# Reading a Charged, Aromatic Patch with a Two-Helix Binder

How does a small protein hold a surface that is both charged and aromatic? That is the problem here. The patch mixes acids and bases with tyrosine and histidine rings, so a binder has to offer each charge an opposite partner without giving up close packing against the rings.

The target is a bacterial HD domain-containing protein, from a family named for its conserved histidine and aspartate residues. Everything I describe, structures and binding outcomes alike, is computed, and nothing has been measured.

Target sequence: MEQATRKARMLDKSQKPTWTSFEEATQADWDAVMEYEEAYNAALPERILDAIRSLDEAWTPYPINRFQHCLQAATRAHADGAEDEIVVAALVHDVGDILSPYNHGELAAAMMKPYVSEKCHWILQHHCVFQGYYYNHYWGGDRNARDKYRDSPYWEDARYFCHEYDQCAFDPDYPTKPLEFFEPILRRVLSRGGGHMELNETAEG

Our binder is a 69-residue minibinder.

Starting design: MSEEELEEAKFLEYRLRRKARAIDTSLAKYVELVEEGAPEEEIEEALSEYLQSIDAFRDVLEEYIELVQ

In silico complex, binder last:
């Protein structure tokens, strides 16, 4: 009986753990957490796809809603022969509006950071400032705010992304691929990382 | 040409180079599907994407030519 109760049951859903703080937990408790986290993280693509679907508002003052806009941006990137990570960046670039309307580029960039190149991360992180070239003058802002990043090796890539895939993605008649078309591409990109030490790095790194 | 027109021309050239790579990539995909004996629908879609990439290149080239003339 004692040996059976001491056996590690890393993921035993029939019982709840008894610890009430990380300080109190044991190695066996943590091993169960890690097994759960692997399964939880494996479902990440489904959670991202659901977030994208949630952008599908019935009416907005734009020619197409955010869901259709993201699909069209991704379709344009794919048709342009862009790398998978850039296609996915186009697909997810406005998902940050859901939870971070004043910082949506940073949220999208942070979400994708473990899975994409430094270039792709930089594009996502700064796309709002580059996008502003096309509309900031309507609000009295500085349409050339992107010029403060001119010494970045990624400046032209971000300009190209915004010009070719983002700012032009408001045509209701553009032949746009459905979300299901991008699902395997998203899964390939997300398979590059996950559960990595990068999630434990300092804010500087 | 003005400084603004020179900047625009450089960006159009960058776009042309990117569209040229898209032509190469889409052609390679089409040829691969033909050689593998892929389903006819997949081959037709790949051919359509290749032809669209040529049209996209042509459109940017026309903008470039009009600007630099």

Helix 1 of the binder does most of the touching. It lies against a target helix running from Glu156 to Tyr165, and it also reaches Asp80, at the end of another helix, and Arg150, in a loop. Helix 2 of the binder contributes Glu45, which pairs with the target's loop residue Lys177. This starting design is our first baseline.

## Candidate 1: Lys19Met, Ala22Thr, Glu49Asp

The first candidate carries three mutations. Binder Lys19, on helix 1, packs against target Asp80 and forms salt bridges with Asp80 and Glu164. One turn along, Ala22 also rests on Asp80. Glu49, on helix 2, only grazes target His78. We put in Lys19Met, Ala22Thr and Glu49Asp.

The model suggests that this trio leaves affinity for the target much lower than before, so the baseline stands. The modelled complex is too uncertain to show new contacts. One plausible factor is that methionine has no charge to offer two acids, though the three mutations can't be separated.

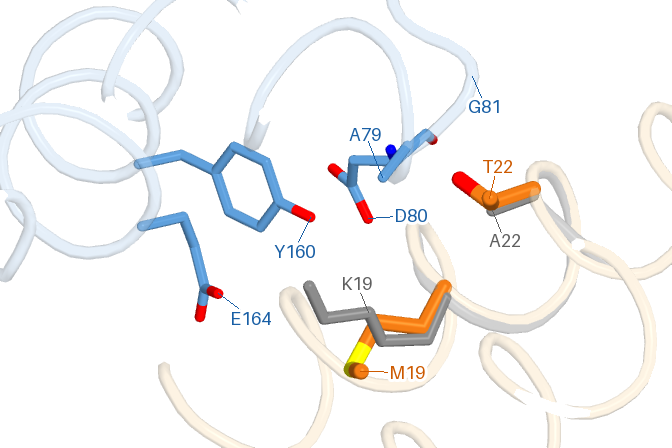
Lys19Met and Ala22Thr laid onto the earlier design's pose, with the old side chains gray, the new ones orange, and target residues including Asp80 and Glu164 blue. Here and below, any dashes link polar atoms that lie close in one sampled model; a bond that most other predictions lack is treated as absent in the text.

## Candidate 2: Phe11Tyr, Tyr14Gln, Arg18Lys, Lys19Arg

Now four mutations on helix 1. Binder Phe11 packs among target Arg159, Tyr160 and His163. Tyr14 covers Glu156 and Tyr160 and hydrogen-bonds to Asp157. Arg18 lies on Tyr160, and Lys19 holds its two acids. The mutations are Phe11Tyr, Tyr14Gln, Arg18Lys and Lys19Arg.

Predicted affinity for the target, with the baseline as reference, falls steeply, and nothing is carried forward. Again the model gives no dependable placement. Two of these swaps keep their positive charge, so lost charge is not an obvious explanation. The aromatic positions may matter more: Phe11 gains a polar hydroxyl and Tyr14 loses its ring.

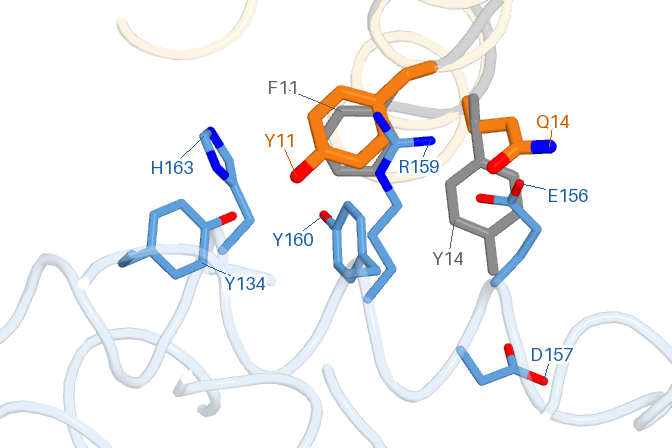
Phe11Tyr and Tyr14Gln laid onto the earlier design's pose, near target residues including Asp157, Arg159, Tyr160 and His163.

## Candidate 3: Glu7Asp, Thr25Val, Asp55Arg

Binder Glu7, near the start of helix 1, bridges to target Arg150 and Arg159, with the like charge of Glu156 close by. Thr25, further along the helix, and Asp55, on helix 2, have no steady contact with the target. The mutations are Glu7Asp, Thr25Val and Asp55Arg.

According to the prediction, this variant binds the target better than the baseline does. All three mutations are carried forward, and this is the new baseline. Asp7 keeps both salt bridges, Val25 now packs on target Gly81, and Arg55 still touches nothing steadily. Elsewhere, Arg18 gains a hydrogen bond to Tyr165. The new apolar contact at Val25 may help, but no candidate isolates it.

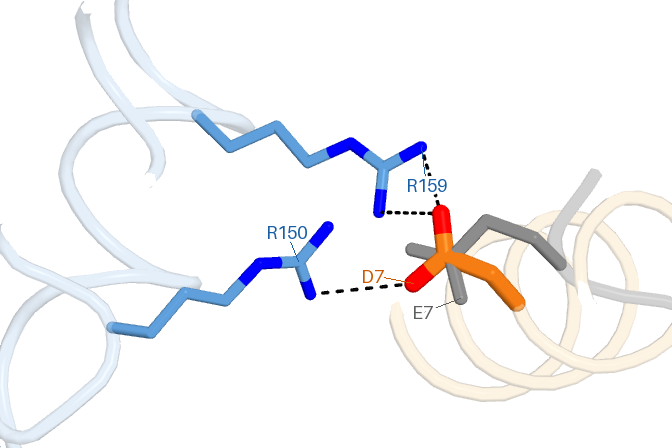
Glu7Asp beside target residues Arg150 and Arg159.

## Candidate 4: Phe11Leu, Lys19Leu, Glu49Val

From the new baseline, we return to Phe11, packed on target Arg159, Tyr160 and His163, and to Lys19, bridging Asp80 and Glu164. Glu49 now forms a salt bridge with Lys177. The mutations are Phe11Leu, Lys19Leu and Glu49Val.

Carrying these three, the binder is, in relation to the baseline, severely impaired in predicted binding, and the baseline stays. No reliable contacts emerge. The set removes one aromatic ring and two charges that had partners, which may be why the complex is no longer modelled with confidence.

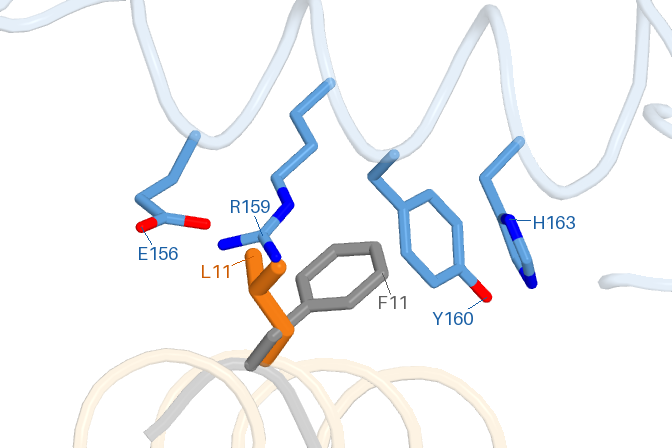
Phe11Leu laid onto the earlier design's pose, near target residues Glu156, Arg159, Tyr160 and His163.

## Candidate 5: Tyr14Phe, Ser53Ala, Phe57Tyr, Glu66Asp

Binder Tyr14 packs on target Glu156, Asp157 and Tyr160, and its hydroxyl takes part in a hydrogen bond with Asp157. The other three positions, all on helix 2, have no steady contact. The mutations are Tyr14Phe, Ser53Ala, Phe57Tyr and Glu66Asp.

The model suggests that the set leaves affinity for the target about where it was, so the baseline is kept and none of these changes are carried forward. Phe14 still packs on the same three residues, without the hydrogen bond. Arg18 trades its bond with Tyr165 for a salt bridge with Asp157, while Val25 loses Gly81 and Glu49 loses Lys177. The retained ring packing and the new salt bridge may offset the losses.

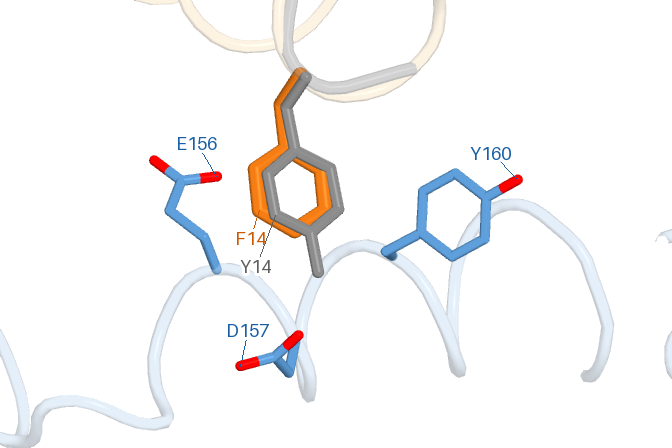
Tyr14Phe against target residues Glu156, Asp157 and Tyr160.

## Candidate 6: Asp7Glu, Phe11Tyr, Lys19Glu, Glu45Ala

Here Asp7 bridges target Arg150 and Arg159, Phe11 packs in its aromatic surroundings, Lys19 pairs with Asp80 and Glu164, and Glu45 pairs with Lys177. The mutations are Asp7Glu, Phe11Tyr, Lys19Glu and Glu45Ala.

The binder's predicted affinity, measured against the baseline, decreases greatly, and the baseline holds. The new side chains can't be placed with confidence. Lys19Glu would set a negative charge near two target acids, so repulsion is a reasonable suspicion, shared with three other changes.

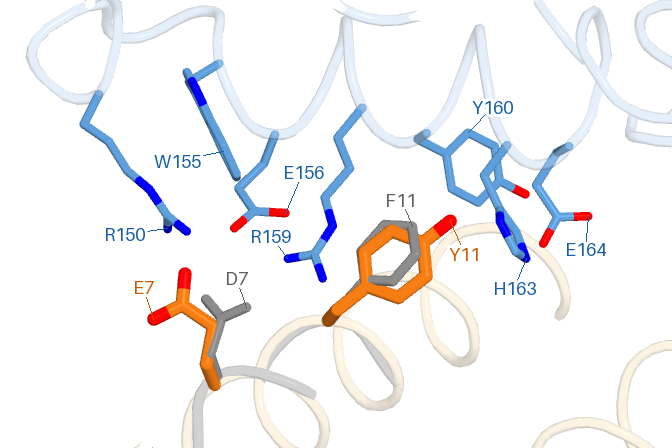
Phe11Tyr and Asp7Glu laid onto the earlier design's pose, near target residues including Arg150, Arg159, Tyr160 and His163.

## Candidate 7: Arg18Val, Lys19His, Ala22Asn, Glu45Tyr

Binder Arg18 packs on target Tyr160 and hydrogen-bonds to Tyr165. Lys19 bridges Asp80 and Glu164, Ala22 sits on Asp80, and Glu45 bridges Lys177. The mutations are Arg18Val, Lys19His, Ala22Asn and Glu45Tyr.

According to the prediction, this variant binds the target far worse than the baseline, which remains in place. The interface is not resolved well enough to read. Valine and tyrosine both give up a charge here, and histidine is a weaker base than lysine, so poorer charge pairing may contribute.

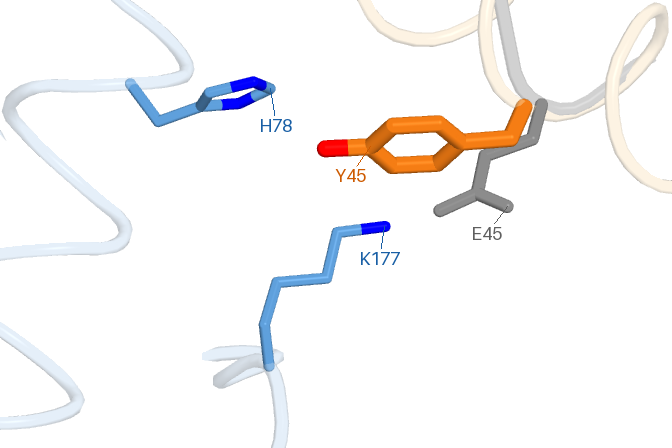
Glu45Tyr laid onto the earlier design's pose, near target residues His78 and Lys177.

## Candidate 8: Glu8Tyr, Phe11Tyr, Tyr14Lys, Arg15Met

Binder Glu8 forms a salt bridge with target Arg159. Phe11 and Tyr14 pack along the same target helix, and Arg15 lies on Tyr160 and His163 while bridging Glu164. The mutations are Glu8Tyr, Phe11Tyr, Tyr14Lys and Arg15Met.

With all four in place, the binder is predicted to be heavily impaired in binding relative to the baseline, and we keep what we had. No trustworthy contacts replace the old ones. The loss of two paired charges, at Glu8 and Arg15, is one possible cause.

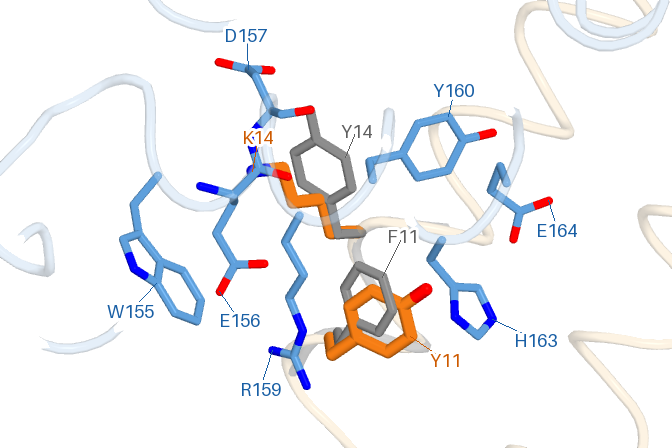
Phe11Tyr and Tyr14Lys laid onto the earlier design's pose, near target residues including Asp157, Arg159, Tyr160 and His163.

## Candidate 9: Tyr14His, Arg18Phe, Ala22Thr

Three neighbors along helix 1 change. Binder Tyr14 covers target Glu156, Asp157 and Tyr160 and hydrogen-bonds to Asp157. Arg18 packs on Tyr160 and bonds to Tyr165, and Ala22 rests on Asp80. The mutations are Tyr14His, Arg18Phe and Ala22Thr.

The model suggests that they leave affinity for the target far lower than before, and the baseline stays. This time we can read the contacts. His14 keeps only Tyr160, Phe18 packs on Asp80 and Tyr160, and Thr22 hydrogen-bonds to the backbone of Asp80. Lys19 gains a hydrogen bond to Tyr160, but Val25 loses Gly81 and Glu45 loses Lys177. The smaller contact at position 14 and the lost charge at 18 are likely contributors.

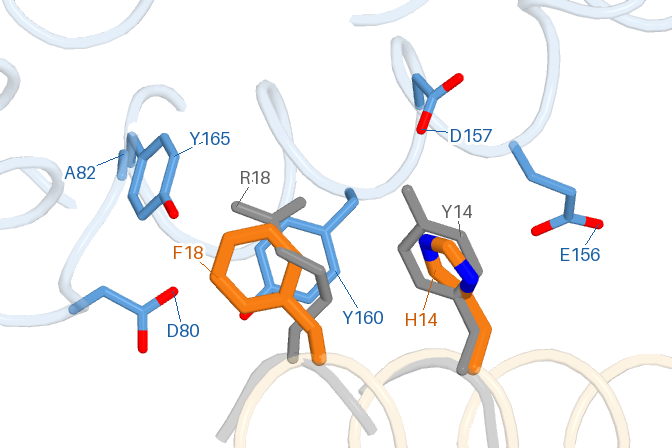
Arg18Phe and Tyr14His near target residues including Asp80, Asp157, Tyr160 and Tyr165.

## Candidate 10: Phe11Tyr, Arg15Val, Arg18Val, Glu49Leu

Phe11 packs on target Arg159, Tyr160 and His163. Arg15 covers Tyr160 and His163 and bridges Glu164, Arg18 engages Tyr160 and Tyr165, and Glu49 bridges Lys177. The mutations are Phe11Tyr, Arg15Val, Arg18Val and Glu49Leu.

Set against the baseline, predicted affinity for the target drops markedly, and the baseline is unchanged. The model offers no firm new contacts. Three charged residues become apolar, so lost charge pairing probably plays a part, but the combination hides each share.

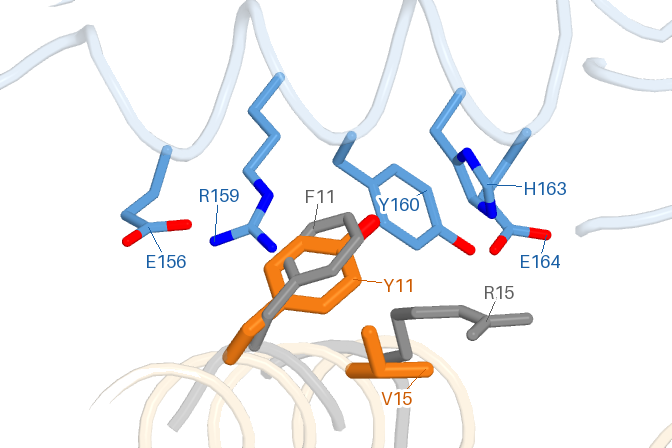
Phe11Tyr and Arg15Val near target residues including Arg159, Tyr160, His163 and Glu164.

## Candidate 11: Glu8Tyr, Phe11Leu, Tyr14Lys

Binder Glu8 bridges target Arg159, Phe11 packs on that same arginine and on Tyr160 and His163, and Tyr14 covers Glu156, Asp157 and Tyr160. The mutations are Glu8Tyr, Phe11Leu and Tyr14Lys.

According to the prediction, the triple variant binds the target much worse than the baseline, so we set it aside. Its placement stays unresolved. Lysine could in principle suit the nearby acids, yet two aromatic rings are gone from the packed face, and that may cost more.

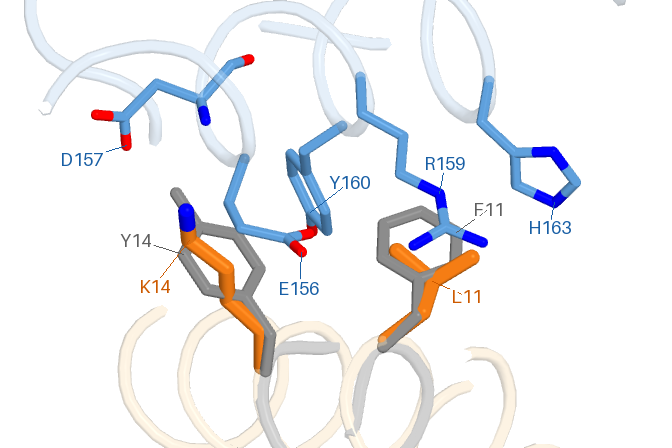
Phe11Leu and Tyr14Lys laid onto the earlier design's pose, near target residues including Asp157, Arg159, Tyr160 and His163.

## Candidate 12: Tyr14Phe, Ser26Ala, Glu49Ser, Glu66Asp

Binder Tyr14 packs on target Glu156, Asp157 and Tyr160 and hydrogen-bonds to Asp157. Glu49 bridges Lys177. Ser26, on helix 1, and Glu66, on helix 2, have no steady contact. The mutations are Tyr14Phe, Ser26Ala, Glu49Ser and Glu66Asp.

Carrying all four, the binder is improved in predicted binding relative to the baseline. They are carried forward together as the new baseline. Phe14 keeps its packing, Ser49 no longer reaches the target, and Arg18 loses its bond to Tyr165. The listed contacts don't explain the gain. Tyr14Phe and Glu66Asp also appeared in candidate 5, with no clear change, so they can't simply take the credit.

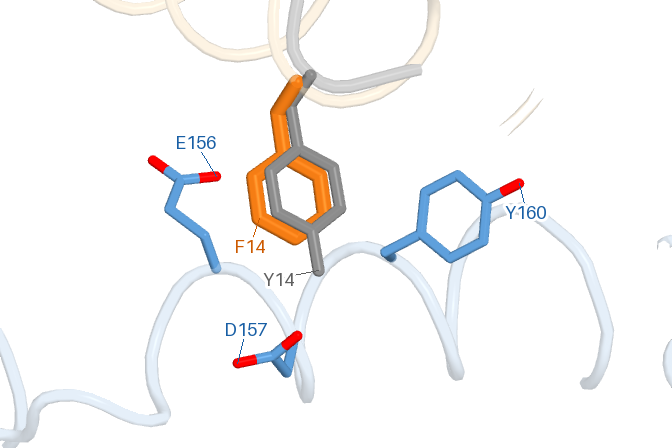
Tyr14Phe against target residues Glu156, Asp157 and Tyr160.

## Candidate 13: Phe11Leu, Phe14Tyr, Val25Phe

Binder Phe11 packs on target Arg159, Tyr160 and His163, Phe14 on Glu156, Asp157 and Tyr160, and Val25 on Gly81. The mutations are Phe11Leu, Phe14Tyr and Val25Phe.

The model suggests that this set leaves affinity for the target far below its previous level, and the baseline stays. No clear contacts can be read. Tyrosine at 14 worked in earlier baselines, so suspicion falls more naturally on the lost ring at 11 or the added bulk at 25.

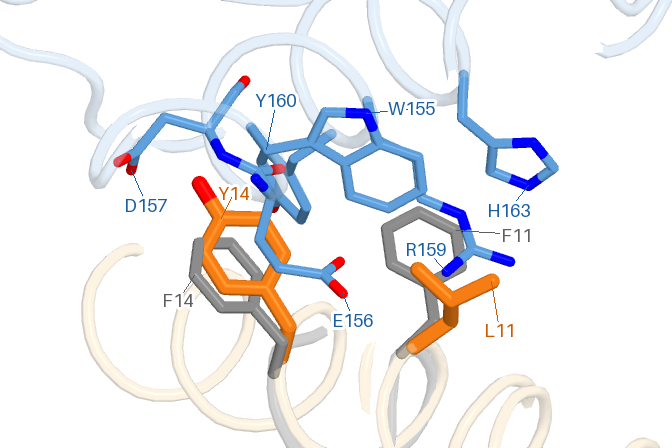
Phe14Tyr and Phe11Leu laid onto the earlier design's pose, near target residues including Asp157, Arg159, Tyr160 and His163.

## Candidate 14: Glu8Leu, Ala22Leu, Glu45Asp

Binder Glu8 bridges target Arg159, Ala22 packs on Asp80, and Glu45, on helix 2, bridges Lys177. The mutations are Glu8Leu, Ala22Leu and Glu45Asp.

Relative to the baseline, the affinity predicted for the target decreases, though less drastically than in many earlier candidates. The baseline remains. Leu8 scarcely meets Arg159, Leu22 still packs on Asp80, and Asp45 has no steady contact. Lys19 gains a hydrogen bond to Tyr160. The loss of two salt bridges is a likely reason, one through lost charge and the other perhaps through a shorter side chain.

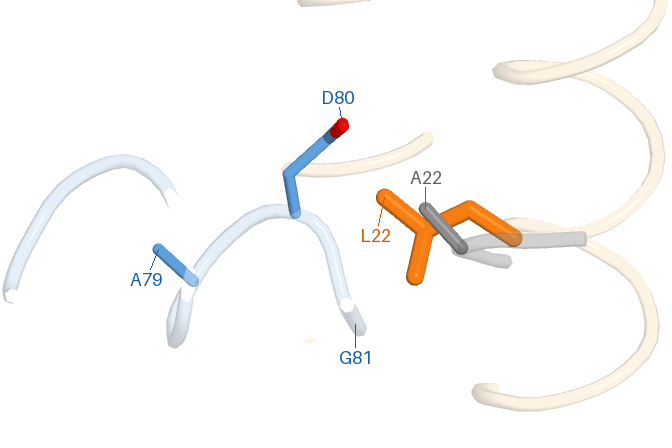
Ala22Leu near target residues Ala79, Asp80 and Gly81.

## Candidate 15: Glu8Met, Phe14Tyr, Arg15Leu

Binder Glu8 pairs with target Arg159, Phe14 packs on Glu156, Asp157 and Tyr160, and Arg15 spans Tyr160, His163 and Glu164. The mutations are Glu8Met, Phe14Tyr and Arg15Leu.

According to the prediction, this variant binds the target far less well than the baseline, which we retain. The modelled interface is not dependable. Methionine and leucine both remove charges that had opposite partners, a sensible but unisolated explanation.

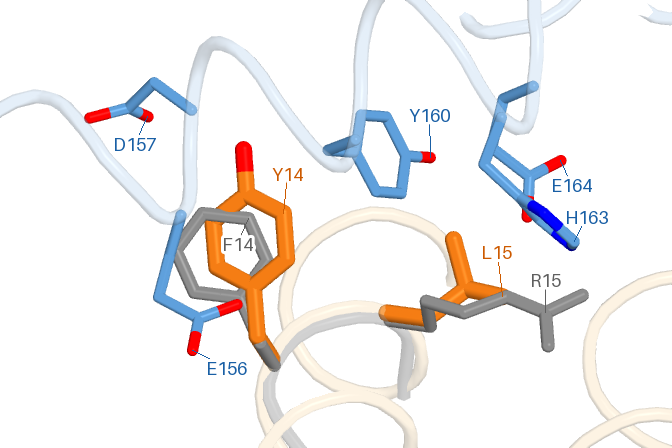
Phe14Tyr and Arg15Leu laid onto the earlier design's pose, near target residues including Asp157, Tyr160, His163 and Glu164.

## Candidate 16: Phe11Tyr, Arg15Ala, Lys19Glu, Ala22Val

Phe11 packs on target Arg159, Tyr160 and His163. Arg15 bridges Glu164, Lys19 bridges Asp80 and Glu164, and Ala22 sits on Asp80. The mutations are Phe11Tyr, Arg15Ala, Lys19Glu and Ala22Val.

Carrying these four, the binder is, next to the baseline, profoundly impaired in predicted binding, and the baseline stands. No settled contacts appear. Glu164 would lose two positive partners and face a new negative charge, which could well weaken the association.

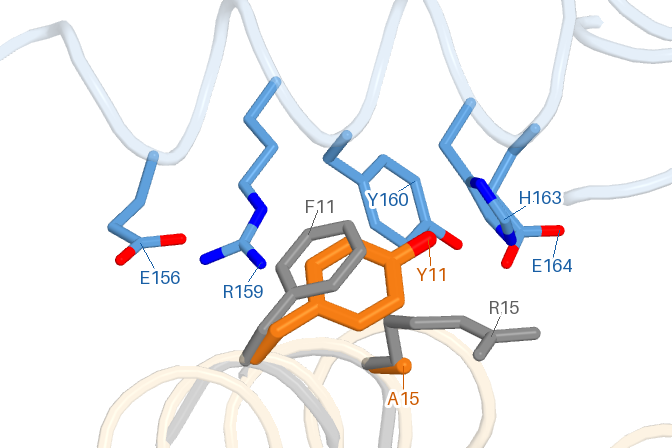
Phe11Tyr and Arg15Ala laid onto the earlier design's pose, near target residues including Arg159, Tyr160, His163 and Glu164.

## Candidate 17: Asp7Arg, Phe11Ser, Arg15Leu, Arg18Val

Binder Asp7 bridges target Arg150 and Arg159, Phe11 packs beside it, Arg15 bridges Glu164, and Arg18 now bridges Asp157 while lying on Tyr160. The mutations are Asp7Arg, Phe11Ser, Arg15Leu and Arg18Val.

The model suggests that these changes leave affinity for the target greatly reduced, and nothing is carried forward. The binder's placement is uncertain. Arg7 would bring positive charge toward two arginines, and serine offers little to pack, so both may hurt.

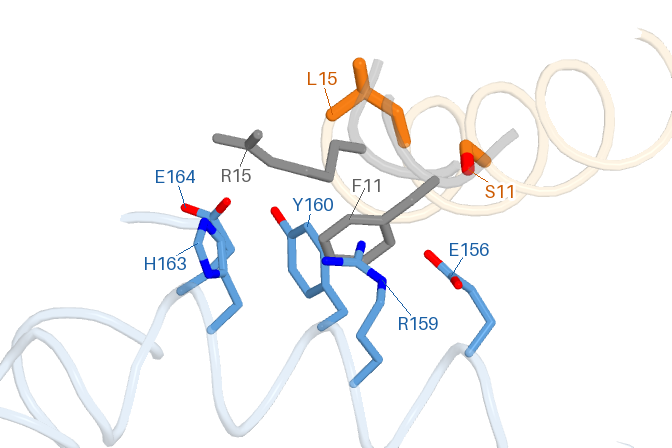
Phe11Ser and Arg15Leu near target residues including Arg159, Tyr160, His163 and Glu164.

## Candidate 18: Phe14Tyr, Arg15Lys, Arg18Asp, Ala22Thr

Binder Phe14 packs on target Glu156, Asp157 and Tyr160. Arg15 covers Tyr160 and His163 and bridges Glu164, Arg18 bridges Asp157, and Ala22 rests on Asp80. The mutations are Phe14Tyr, Arg15Lys, Arg18Asp and Ala22Thr.

Compared with the baseline, predicted affinity for the target declines sharply, and the baseline is kept. No confident contacts can be assigned. Arg18Asp would put an acid where a base had faced Asp157, so repulsion is the plainest suspect.

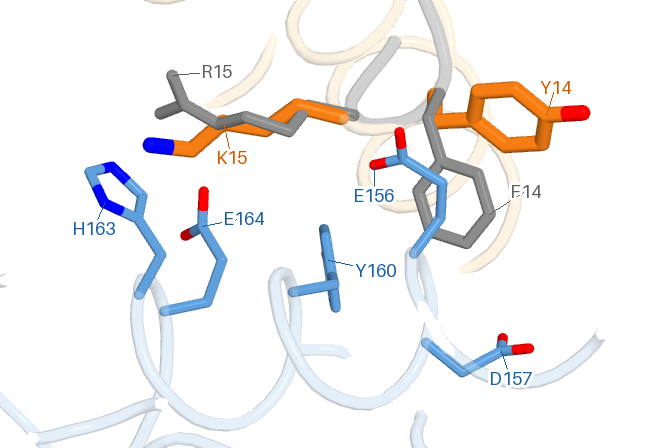
Phe14Tyr and Arg15Lys laid onto the earlier design's pose, near target residues including Asp157, Tyr160, His163 and Glu164.

## The design we end with

The best design is therefore candidate 12, which also carries the mutations from candidate 3. It is predicted to bind far better than the starting design.

Final design: MSEEELDEAKFLEFRLRRKARAIDVALAKYVELVEEGAPEEEIEEALSSYLQSIRAFRDVLEEYIDLVQ

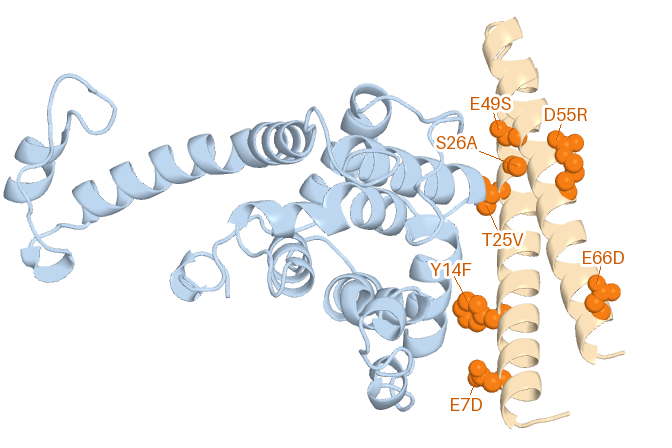
The whole final complex, with the target pale blue, the binder pale orange, and the side chains that differ from the start shown as orange spheres.

## What this target wants from a binder

The predictions favor a helix with an aromatic core and charges sorted to match. At binder position 11, keep phenylalanine: tyrosine, leucine and serine all appear only in much weaker candidates, though always with other mutations. Position 14 also favors an aromatic ring. Phenylalanine and tyrosine both occur in baselines, while glutamine, histidine and lysine appear only in losing sets.

Around that core, acids at 7 and 8 suit target Arg150 and Arg159. Arginine at 15 and 18 and lysine at 19 suit the acids Asp80, Asp157 and Glu164. Every replacement tried at 8, 15, 18 or 19 comes in a weaker candidate, even some that keep the charge, so the exact side chain may matter too. Avoid reversing these charges.

Near Asp80 and Gly81, the predictions favor small alanine at 22 and valine at 25, though neither is tested alone. On helix 2, glutamate at 45 looks worth keeping for Lys177, whereas the bridge from position 49 seems dispensable, since serine there belongs to the best design. Because nearly all these mutations traveled in groups, treat each preference as a hypothesis to test one position at a time.